# Tuning a minibinder against a DUF2267 protein

The target is a DUF2267 domain-containing protein from Streptomycetaceae.

Target sequence: MQHSQAPAAPGTTPALSYDRMLEQVRRNGAYATRERAEHAVTAVLSALGRRLTGEERVELAARLPREAAEILAAQIPQNTPMTGWAFVKDIADRTGAGLAITRWDVGSVLTVVARLAGPALLDRILTQLRPGYALLFGRAELLQAA

Starting binder: MKKKKLTSEEVQKKYKKKIKKAKSKEEIEYFKKQYKREMEKVLEKEYEEELKDLTPEEQIVRLIKRGR

Structure prediction before any mutation:
Amino acid sequence: MQHSQAPAAPGTTPALSYDRMLEQVRRNGAYATRERAEHAVTAVLSALGRRLTGEERVELAARLPREAAEILAAQIPQNTPMTGWAFVKDIADRTGAGLAITRWDVGSVLTVVARLAGPALLDRILTQLRPGYALLFGRAELLQAA
Amino acid sequence: MKKKKLTSEEVQKKYKKKIKKAKSKEEIEYFKKQYKREMEKVLEKEYEEELKDLTPEEQIVRLIKRGR
């Protein structure tokens, strides 16, 4: 008898629950545990929330599960320009993980985020961000795989 | 140096396949090790190329200053 509908009404934006998003990330990143996948999601979405601003930030948050949207929205956007490379390095520095492991996490999470955003919003996100993020979202691979 | 311009995206895709097909914990650890080694080299090269390859604006400014 709860007020919430789980999932959201059929026929609207697919209601991807946070649990299902974590499962997609777990599978996409070949993570052994849900906890490892959640650690990656938290780190990467926090970092993205420090980069993304404006309408694209609001629209992306609306397409994420509530818990993921809250991680993104809790961040204070920073004005320092940051390439996709610097983005990965910043996350690695904050988590204490190696650069290669961090790059794996970034790609695994952002590929799922790209699917949730859809191509039109993703184009606008990539236009807002500095160079180097398309590879992180898996956009170049999808375009070239044809 | 010839035809291998590995991107970080391609390296991740390569090792994602290897790890998903692995049949033991030992194979998974082996592929993680190889991934780490290969990805570190690719990221280092791409970082160094970013430093050498200044932004298009900076490259243009440098060409104007140096020559004419």
């Amino acid at each position: 008898m709860q007020h919430s509908q789980a999932p959201a009404a059929p026929g609207t934006t697919p209601a991807l629950s946070y649990d299902r998003m974590l499962e997609q990330v777990r599978r996409n990143g070949a993570y052994a545990t849900r906890e490892r996948a959640e650690h990656a999601v938290t780190a990467v979405l926090s970092a993205l929330g420090r980069r993304l601003t404006g309408e694209e930030r609001v629209e992306l948050a609306a397409r994420l599960p509530r818990e993921a949207a809250e991680i993104l929205a809790a961040q204070i956007p920073q004005n320092t320009p940051m390439t996709g490379w610097a983005f990965v390095k910043d996350i690695a520095d904050r988590t204490g993980a190696g650069l290669a492991i961090t790059r794996w996490d970034v790609g695994s999470v952002l590929t799922v985020v790209a699917r949730l955003a859809g191509p039109a919003l993703l184009d606008r996100i990539l236009t807002q961000l500095r160079p180097g993020y398309a590879l992180l979202f898996g956009r170049a691979e999808l375009l070239q795989a044809a | 140096m010839k035809k291998k311009k590995l991107t970080s995206e391609e390296v991740q895709k390569k090792y994602k396949k290897k790890i998903k097909k692995a049949k033991s914990k030992e194979e998974i650890e082996y592929f993680k090790k190889q991934y780490k080694r290969e990805m570190e080299k690719v990221l280092e090269k791409e970082y160094e190329e970013e430093l050498k390859d200044l932004t298009p604006e900076e490259q243009i400014v440098r060409l104007i200053k140096r020559g004419r």

All structures and binding outcomes here are computed rather than measured.

## Helix 1 and its neighbours

Trial 1. Does predicted binding get worse or better with the binder substitutions Q12E and Y35H?

Result: Much worse, most likely. In the starting design, which remains the reference, binder Gln12 hydrogen-bonds to target Arg103, Ser108 and the Trp104 backbone. Binder Tyr35 rests against target Ala100 and Trp104 and bonds to the Ala100 backbone. The variant cannot be placed reliably, so which interactions fail is unclear.

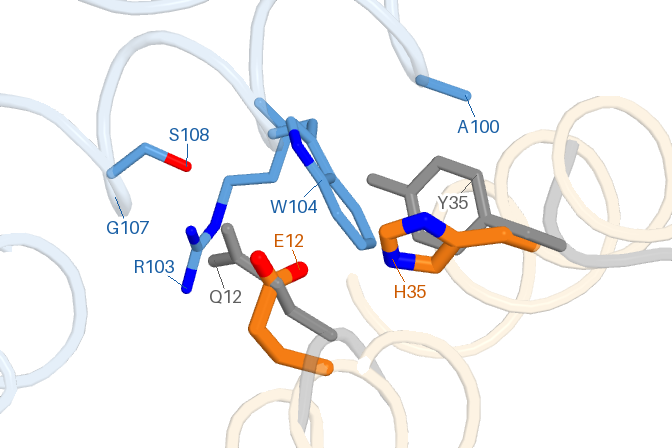
Q12E and Y35H, overlaid on the earlier pose, near target Ala100, Arg103, Trp104 and Ser108, with old side chains gray, new ones orange and target residues blue. Only one of the repeated predictions is pictured each time, with dashes for its possible hydrogen bonds; the text goes by what most predictions agree on, which may be fewer bonds.

Trial 2. Is the E9L and E40D variant predicted to bind better than, worse than or the same as the reference?

Result: Better, and it becomes the reference. Binder Glu9 lies against target Leu135 and Gly138, near the like-charged Glu141. Leucine keeps that packing, adds target Ala140 and plausibly relieves repulsion. Binder residue 40 only grazes target Ala100 either way, though its contribution cannot be separated.

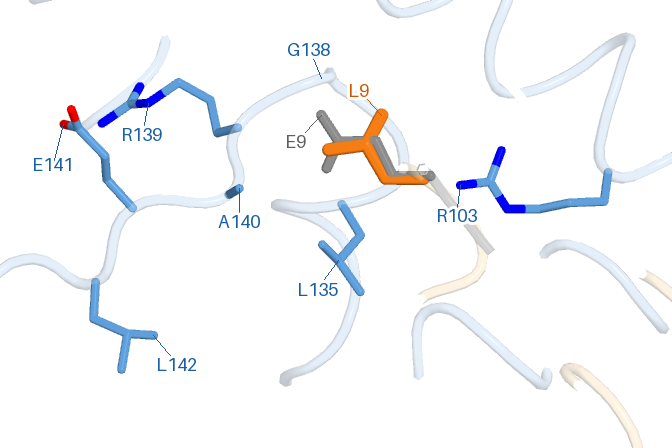
E9L beside target Leu135, Gly138, Ala140 and Glu141.

Trial 3. With I19E and K20P, would you classify predicted binding as increased, decreased or unchanged?

Result: Decreased, so both are dropped. Binder residues 19 and 20 lose faint contacts with target Trp104 and Arg27, respectively, and binder Tyr35 loses a hydrogen bond to the target Trp104 backbone. Proline may distort helix 1, and glutamate may suit the aromatic neighbourhood poorly.

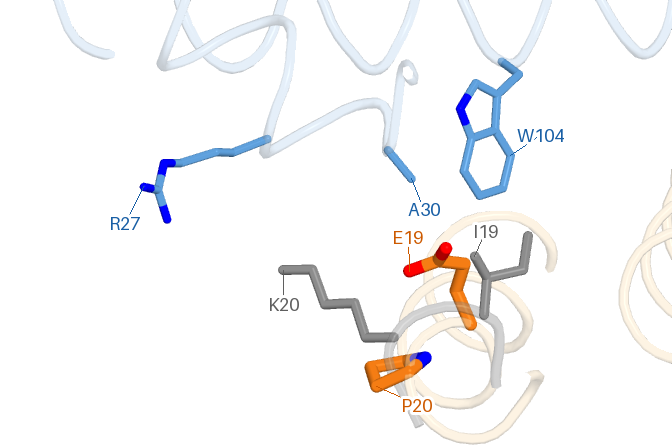
I19E and K20P near target Arg27, Ala30 and Trp104.

Trial 4. Do Q12E and E50D make modelled binding worse or better?

Result: Most likely neither, and the reference stays. Binder Glu12 trades glutamine's hydrogen bonds for a salt bridge to target Arg103, while binder Lys16 switches from target Asn28 to Ser108. On helix 2, Asp50 fits closer to target Thr83 and Trp85, bonding to the former. Gains may offset losses. Tolerance of Q12E here also casts suspicion on Y35H in trial 1, without isolating it.

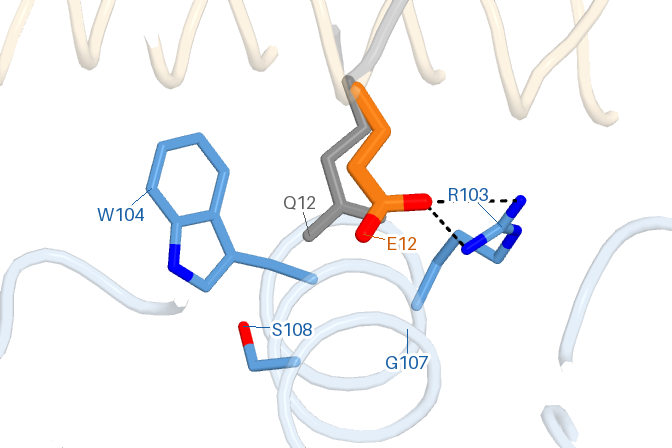
Q12E among target Arg103, Trp104, Gly107 and Ser108.

Trial 5. Should we expect T7L with L9W to bind better, worse or the same?

Result: Far worse, so neither is kept. In the binder's opening loop, Thr7 packs against target Leu135, which Leu7 hardly reaches. Binder Trp9 leaves target Leu135 and Gly138 and lies on Ala140, Glu141 and Gln144. Its ring may be too bulky for the spot leucine fills.

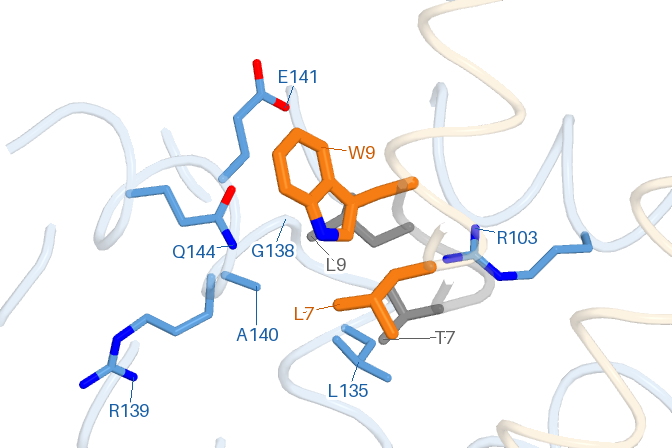
T7L and L9W near target Leu135, Gly138, Ala140, Glu141 and Gln144.

## Helix 2 and the surrounding contacts

Trial 6. Do Y47R and E49I leave computed binding increased, decreased or unchanged?

Result: Increased, making this the reference. Binder residue 47 lies against target Trp85 as either tyrosine or arginine, and residue 49 has no lasting contact in either form. Binder Glu50 and Asp53 gain packing on target Gly132 and Pro131, respectively. The pair may help helix 2 settle, but neither substitution can be credited alone.

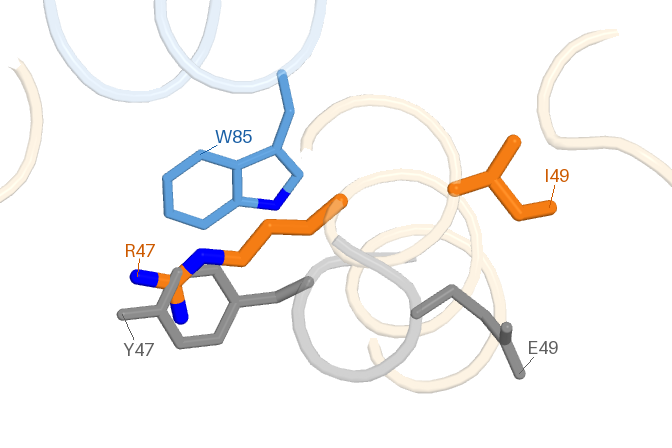
Y47R and E49I with target Trp85.

Trial 7. Does predicted binding get worse or better with M39Y and R47I?

Result: Much worse, most likely, and both are discarded. In the reference, binder Met39 nestles against target Ala100 and Arg103, and binder Arg47 against target Trp85. The variant has no dependable pose. A rigid ring or a short, branched side chain may fit badly where these flexible ones sit.

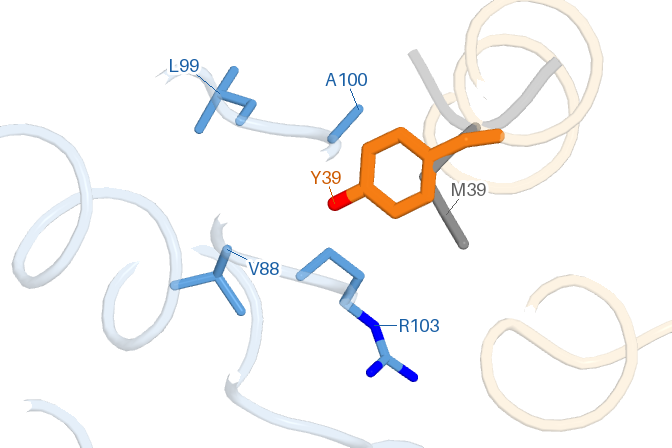
M39Y near target Val88, Leu99, Ala100 and Arg103.

Trial 8. Is modelled binding with E10Q and D53L better, worse or the same?

Result: About the same, so the reference stands. Binder residue 10 stays clear of the target, and residue 53 touches target Pro131 with or without a charge. Binder Val61 gains contact with target Pro81, perhaps balancing binder Glu50's lost hydrogen bond to target Thr83.

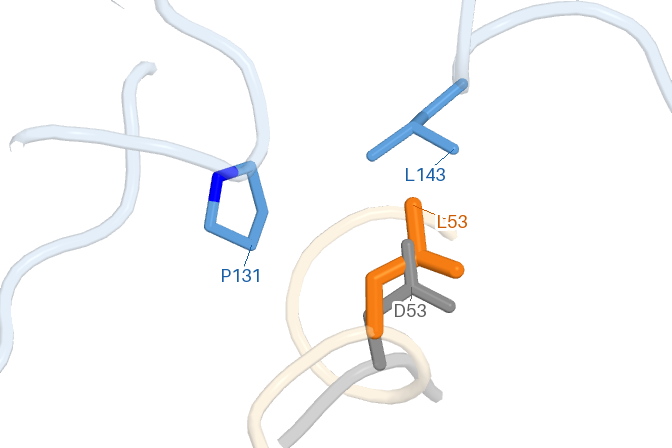
D53L near target Pro131 and Leu143.

## Around target Trp104 and Trp85

Trial 9. How would you classify predicted binding with K16R and R66Y: increased, decreased or unchanged?

Result: Essentially unchanged, and neither is kept. Like lysine, binder Arg16 hydrogen-bonds to the side chain and backbone of target Asn28 and leans on Trp104, suggesting that either long donor serves. On helix 3, Tyr66 merely brushes target Met82, where arginine has no regular partner.

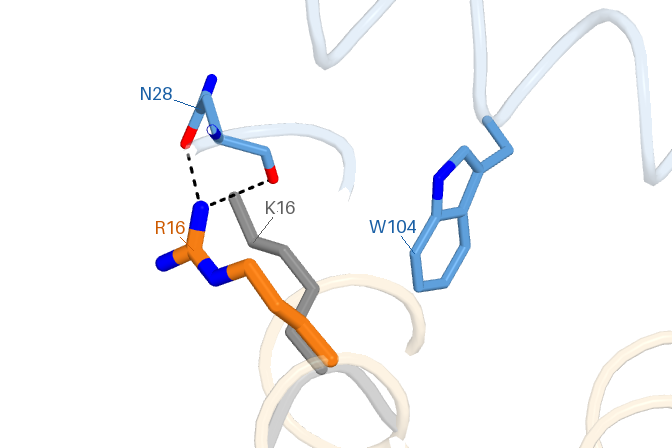
K16R beside target Asn28 and Trp104.

Trial 10. Is binding expected to get worse or better with I19V and L43F?

Result: Most likely neither, so the reference holds. Binder Phe43 keeps leucine's packing against target Leu99 and Arg103 and adds Trp85 and Val88, but loses the backbone hydrogen bond to Trp85. Binder Val19 sits closer to target Trp104, while binder Gln12 loses its bonds to target Trp104 and Ser108. These changes may cancel.

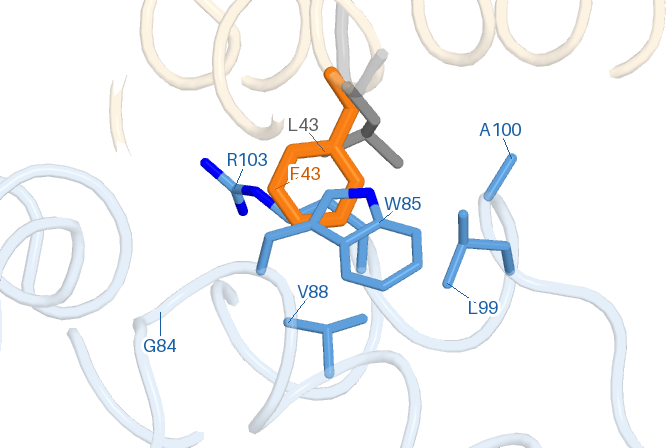
L43F among target Trp85, Val88, Leu99 and Arg103.

Trial 11. Is the L43H and E46W variant predicted to bind better, worse or the same?

Result: Far worse, and it is dropped. The pose shifts, and binder residue 43 loses its backbone bond to target Trp85. Binder Glu50 loses its bonds to target Thr83 and Trp85, and binder Trp46 lacks even glutamate's light touch on target Leu135. Polar histidine in a greasy patch, bulky tryptophan or both could be responsible.

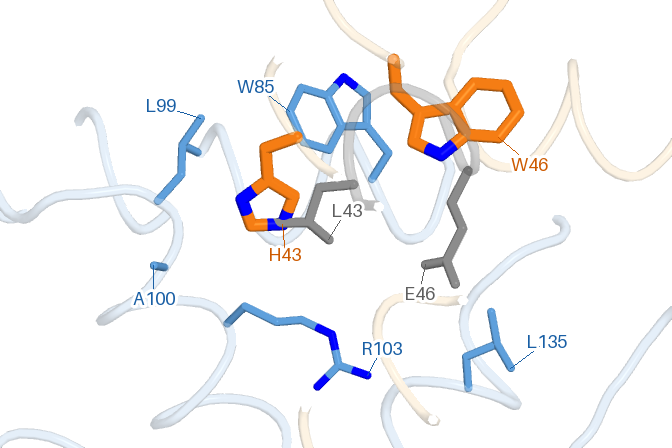
L43H and E46W near target Trp85, Leu99, Arg103 and Leu135.

Trial 12. With K3N and K16Q, is computed binding increased, decreased or unchanged?

Result: Roughly unchanged, leaving the reference in place. Binder residue 3 stays out of the interface. Binder Gln16 loses the bond to target Asn28's side chain but retains the backbone bond and Trp104 packing, so a positive charge seems dispensable here.

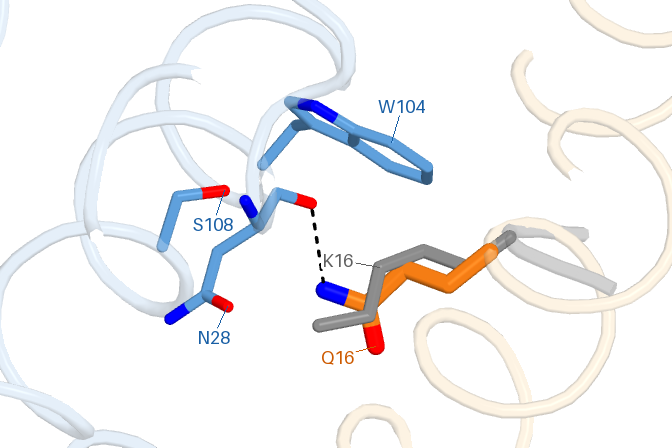
K16Q near target Asn28, Trp104 and Ser108.

Trial 13. Do Y15I and L43Y make predicted binding worse or better?

Result: Most likely neither, and they are not carried forward. Binder Tyr43 exchanges the bond to target Trp85 for one to the Gly84 backbone and adds packing on Trp85 and Val88. Binder Ile15 meets target Trp104 more fully than tyrosine does. The contacts do not explain why the extra packing brings no gain.

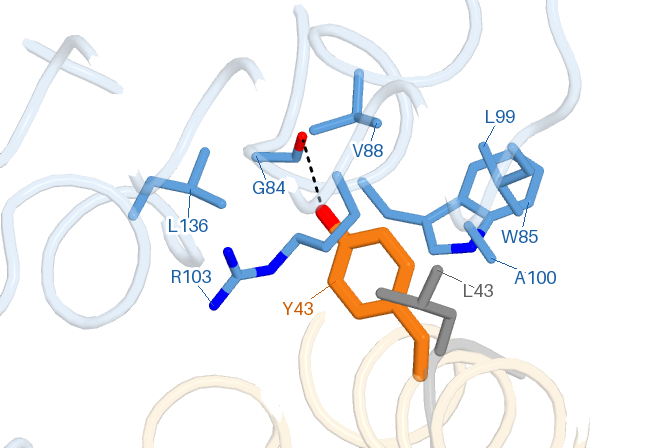
L43Y among target Gly84, Trp85, Val88, Leu99 and Arg103.

## Along helices 2 and 3

Trial 14. Should E50M with E58F give better, worse or the same modelled binding?

Result: About the same, so the reference stays. Binder Met50 packs against target Thr83, Trp85 and Gly132 without glutamate's hydrogen bonds. Binder residue 58 loses its salt bridge to target Arg130. These polar links may add little, or methionine's packing may compensate.

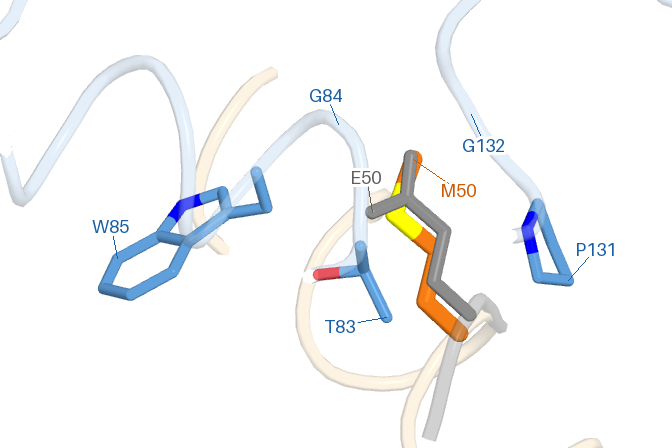
E50M near target Thr83, Trp85, Pro131 and Gly132.

Trial 15. Would you call predicted binding with D53E and K65L increased, decreased or unchanged?

Result: Effectively unchanged, and neither is adopted. Binder residues 53 and 65 still touch target Pro131 and Thr80, respectively, which may explain the tolerance. Binder Glu53 nears the like-charged target Glu141, and the Val61 gain and Glu50 loss of trial 8 recur.

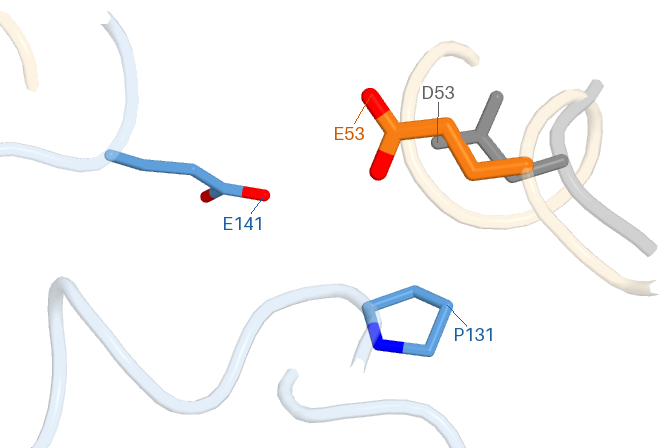
D53E beside target Pro131 and Glu141.

Trial 16. Does computed binding get worse or better with L43F and E46D?

Result: Worse, most likely, so both are dropped. Binder Phe43 keeps its backbone bond and gains packing on target Trp85 and Val88, but leaves Leu99. Binder residue 46 now skims target Trp85 instead of Leu135, and binder Asp53 loses target Pro131. Since L43F is tolerated in trial 10, E46D or the pairing may be at fault.

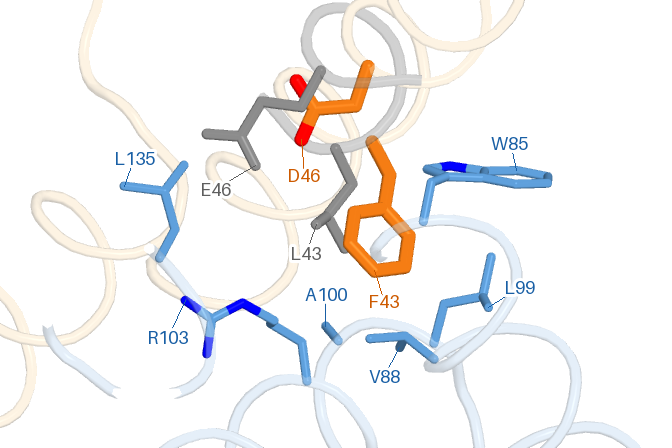
L43F and E46D near target Trp85, Val88, Leu99 and Leu135.

## The whole interface

The best design comes from trial 6. It carries E9L, E40D, Y47R and E49I and is predicted to bind better than the start, with a confidently modelled interface.

Final binder: MKKKKLTSLEVQKKYKKKIKKAKSKEEIEYFKKQYKREMDKVLEKEREIELKDLTPEEQIVRLIKRGR

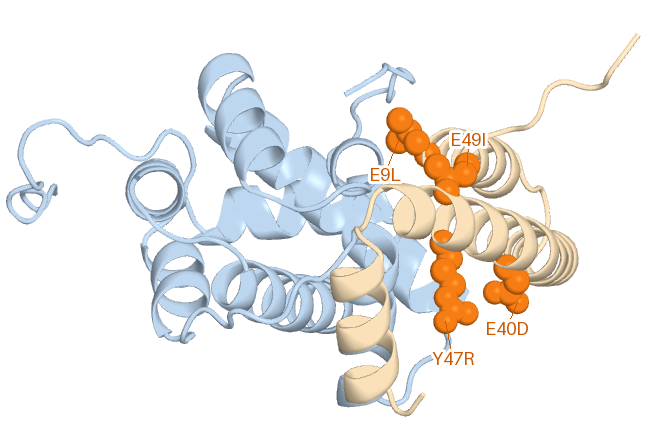
The final complex, with the target pale blue, the binder pale orange and side chains differing from the start as orange spheres.

On binder helix 1, the predictions favor a moderately sized hydrophobic residue at position 9, joining Thr7 against target Leu135. Position 12 suits a polar partner for target Arg103. Position 16 suits a long hydrogen-bond donor, charged or neutral, reaching target Asn28 and Trp104.

On helix 2, they favor keeping Tyr35 and Met39 against target Ala100, and leucine at 43 against target Leu99 and Arg103, where phenylalanine or tyrosine can fit but shows no advantage. Binder Arg47, against target Trp85, is favored together with Ile49. Binder positions 50, 53, 58 and 65 appear more forgiving.

The predictions argue against proline within helix 1, an acid at 19, tryptophan at 9, leucine at 7, histidine at 35 or 43, tyrosine at 39, isoleucine at 47, and tryptophan or aspartate at 46. Each warning comes from a paired substitution, so individual blame remains an inference.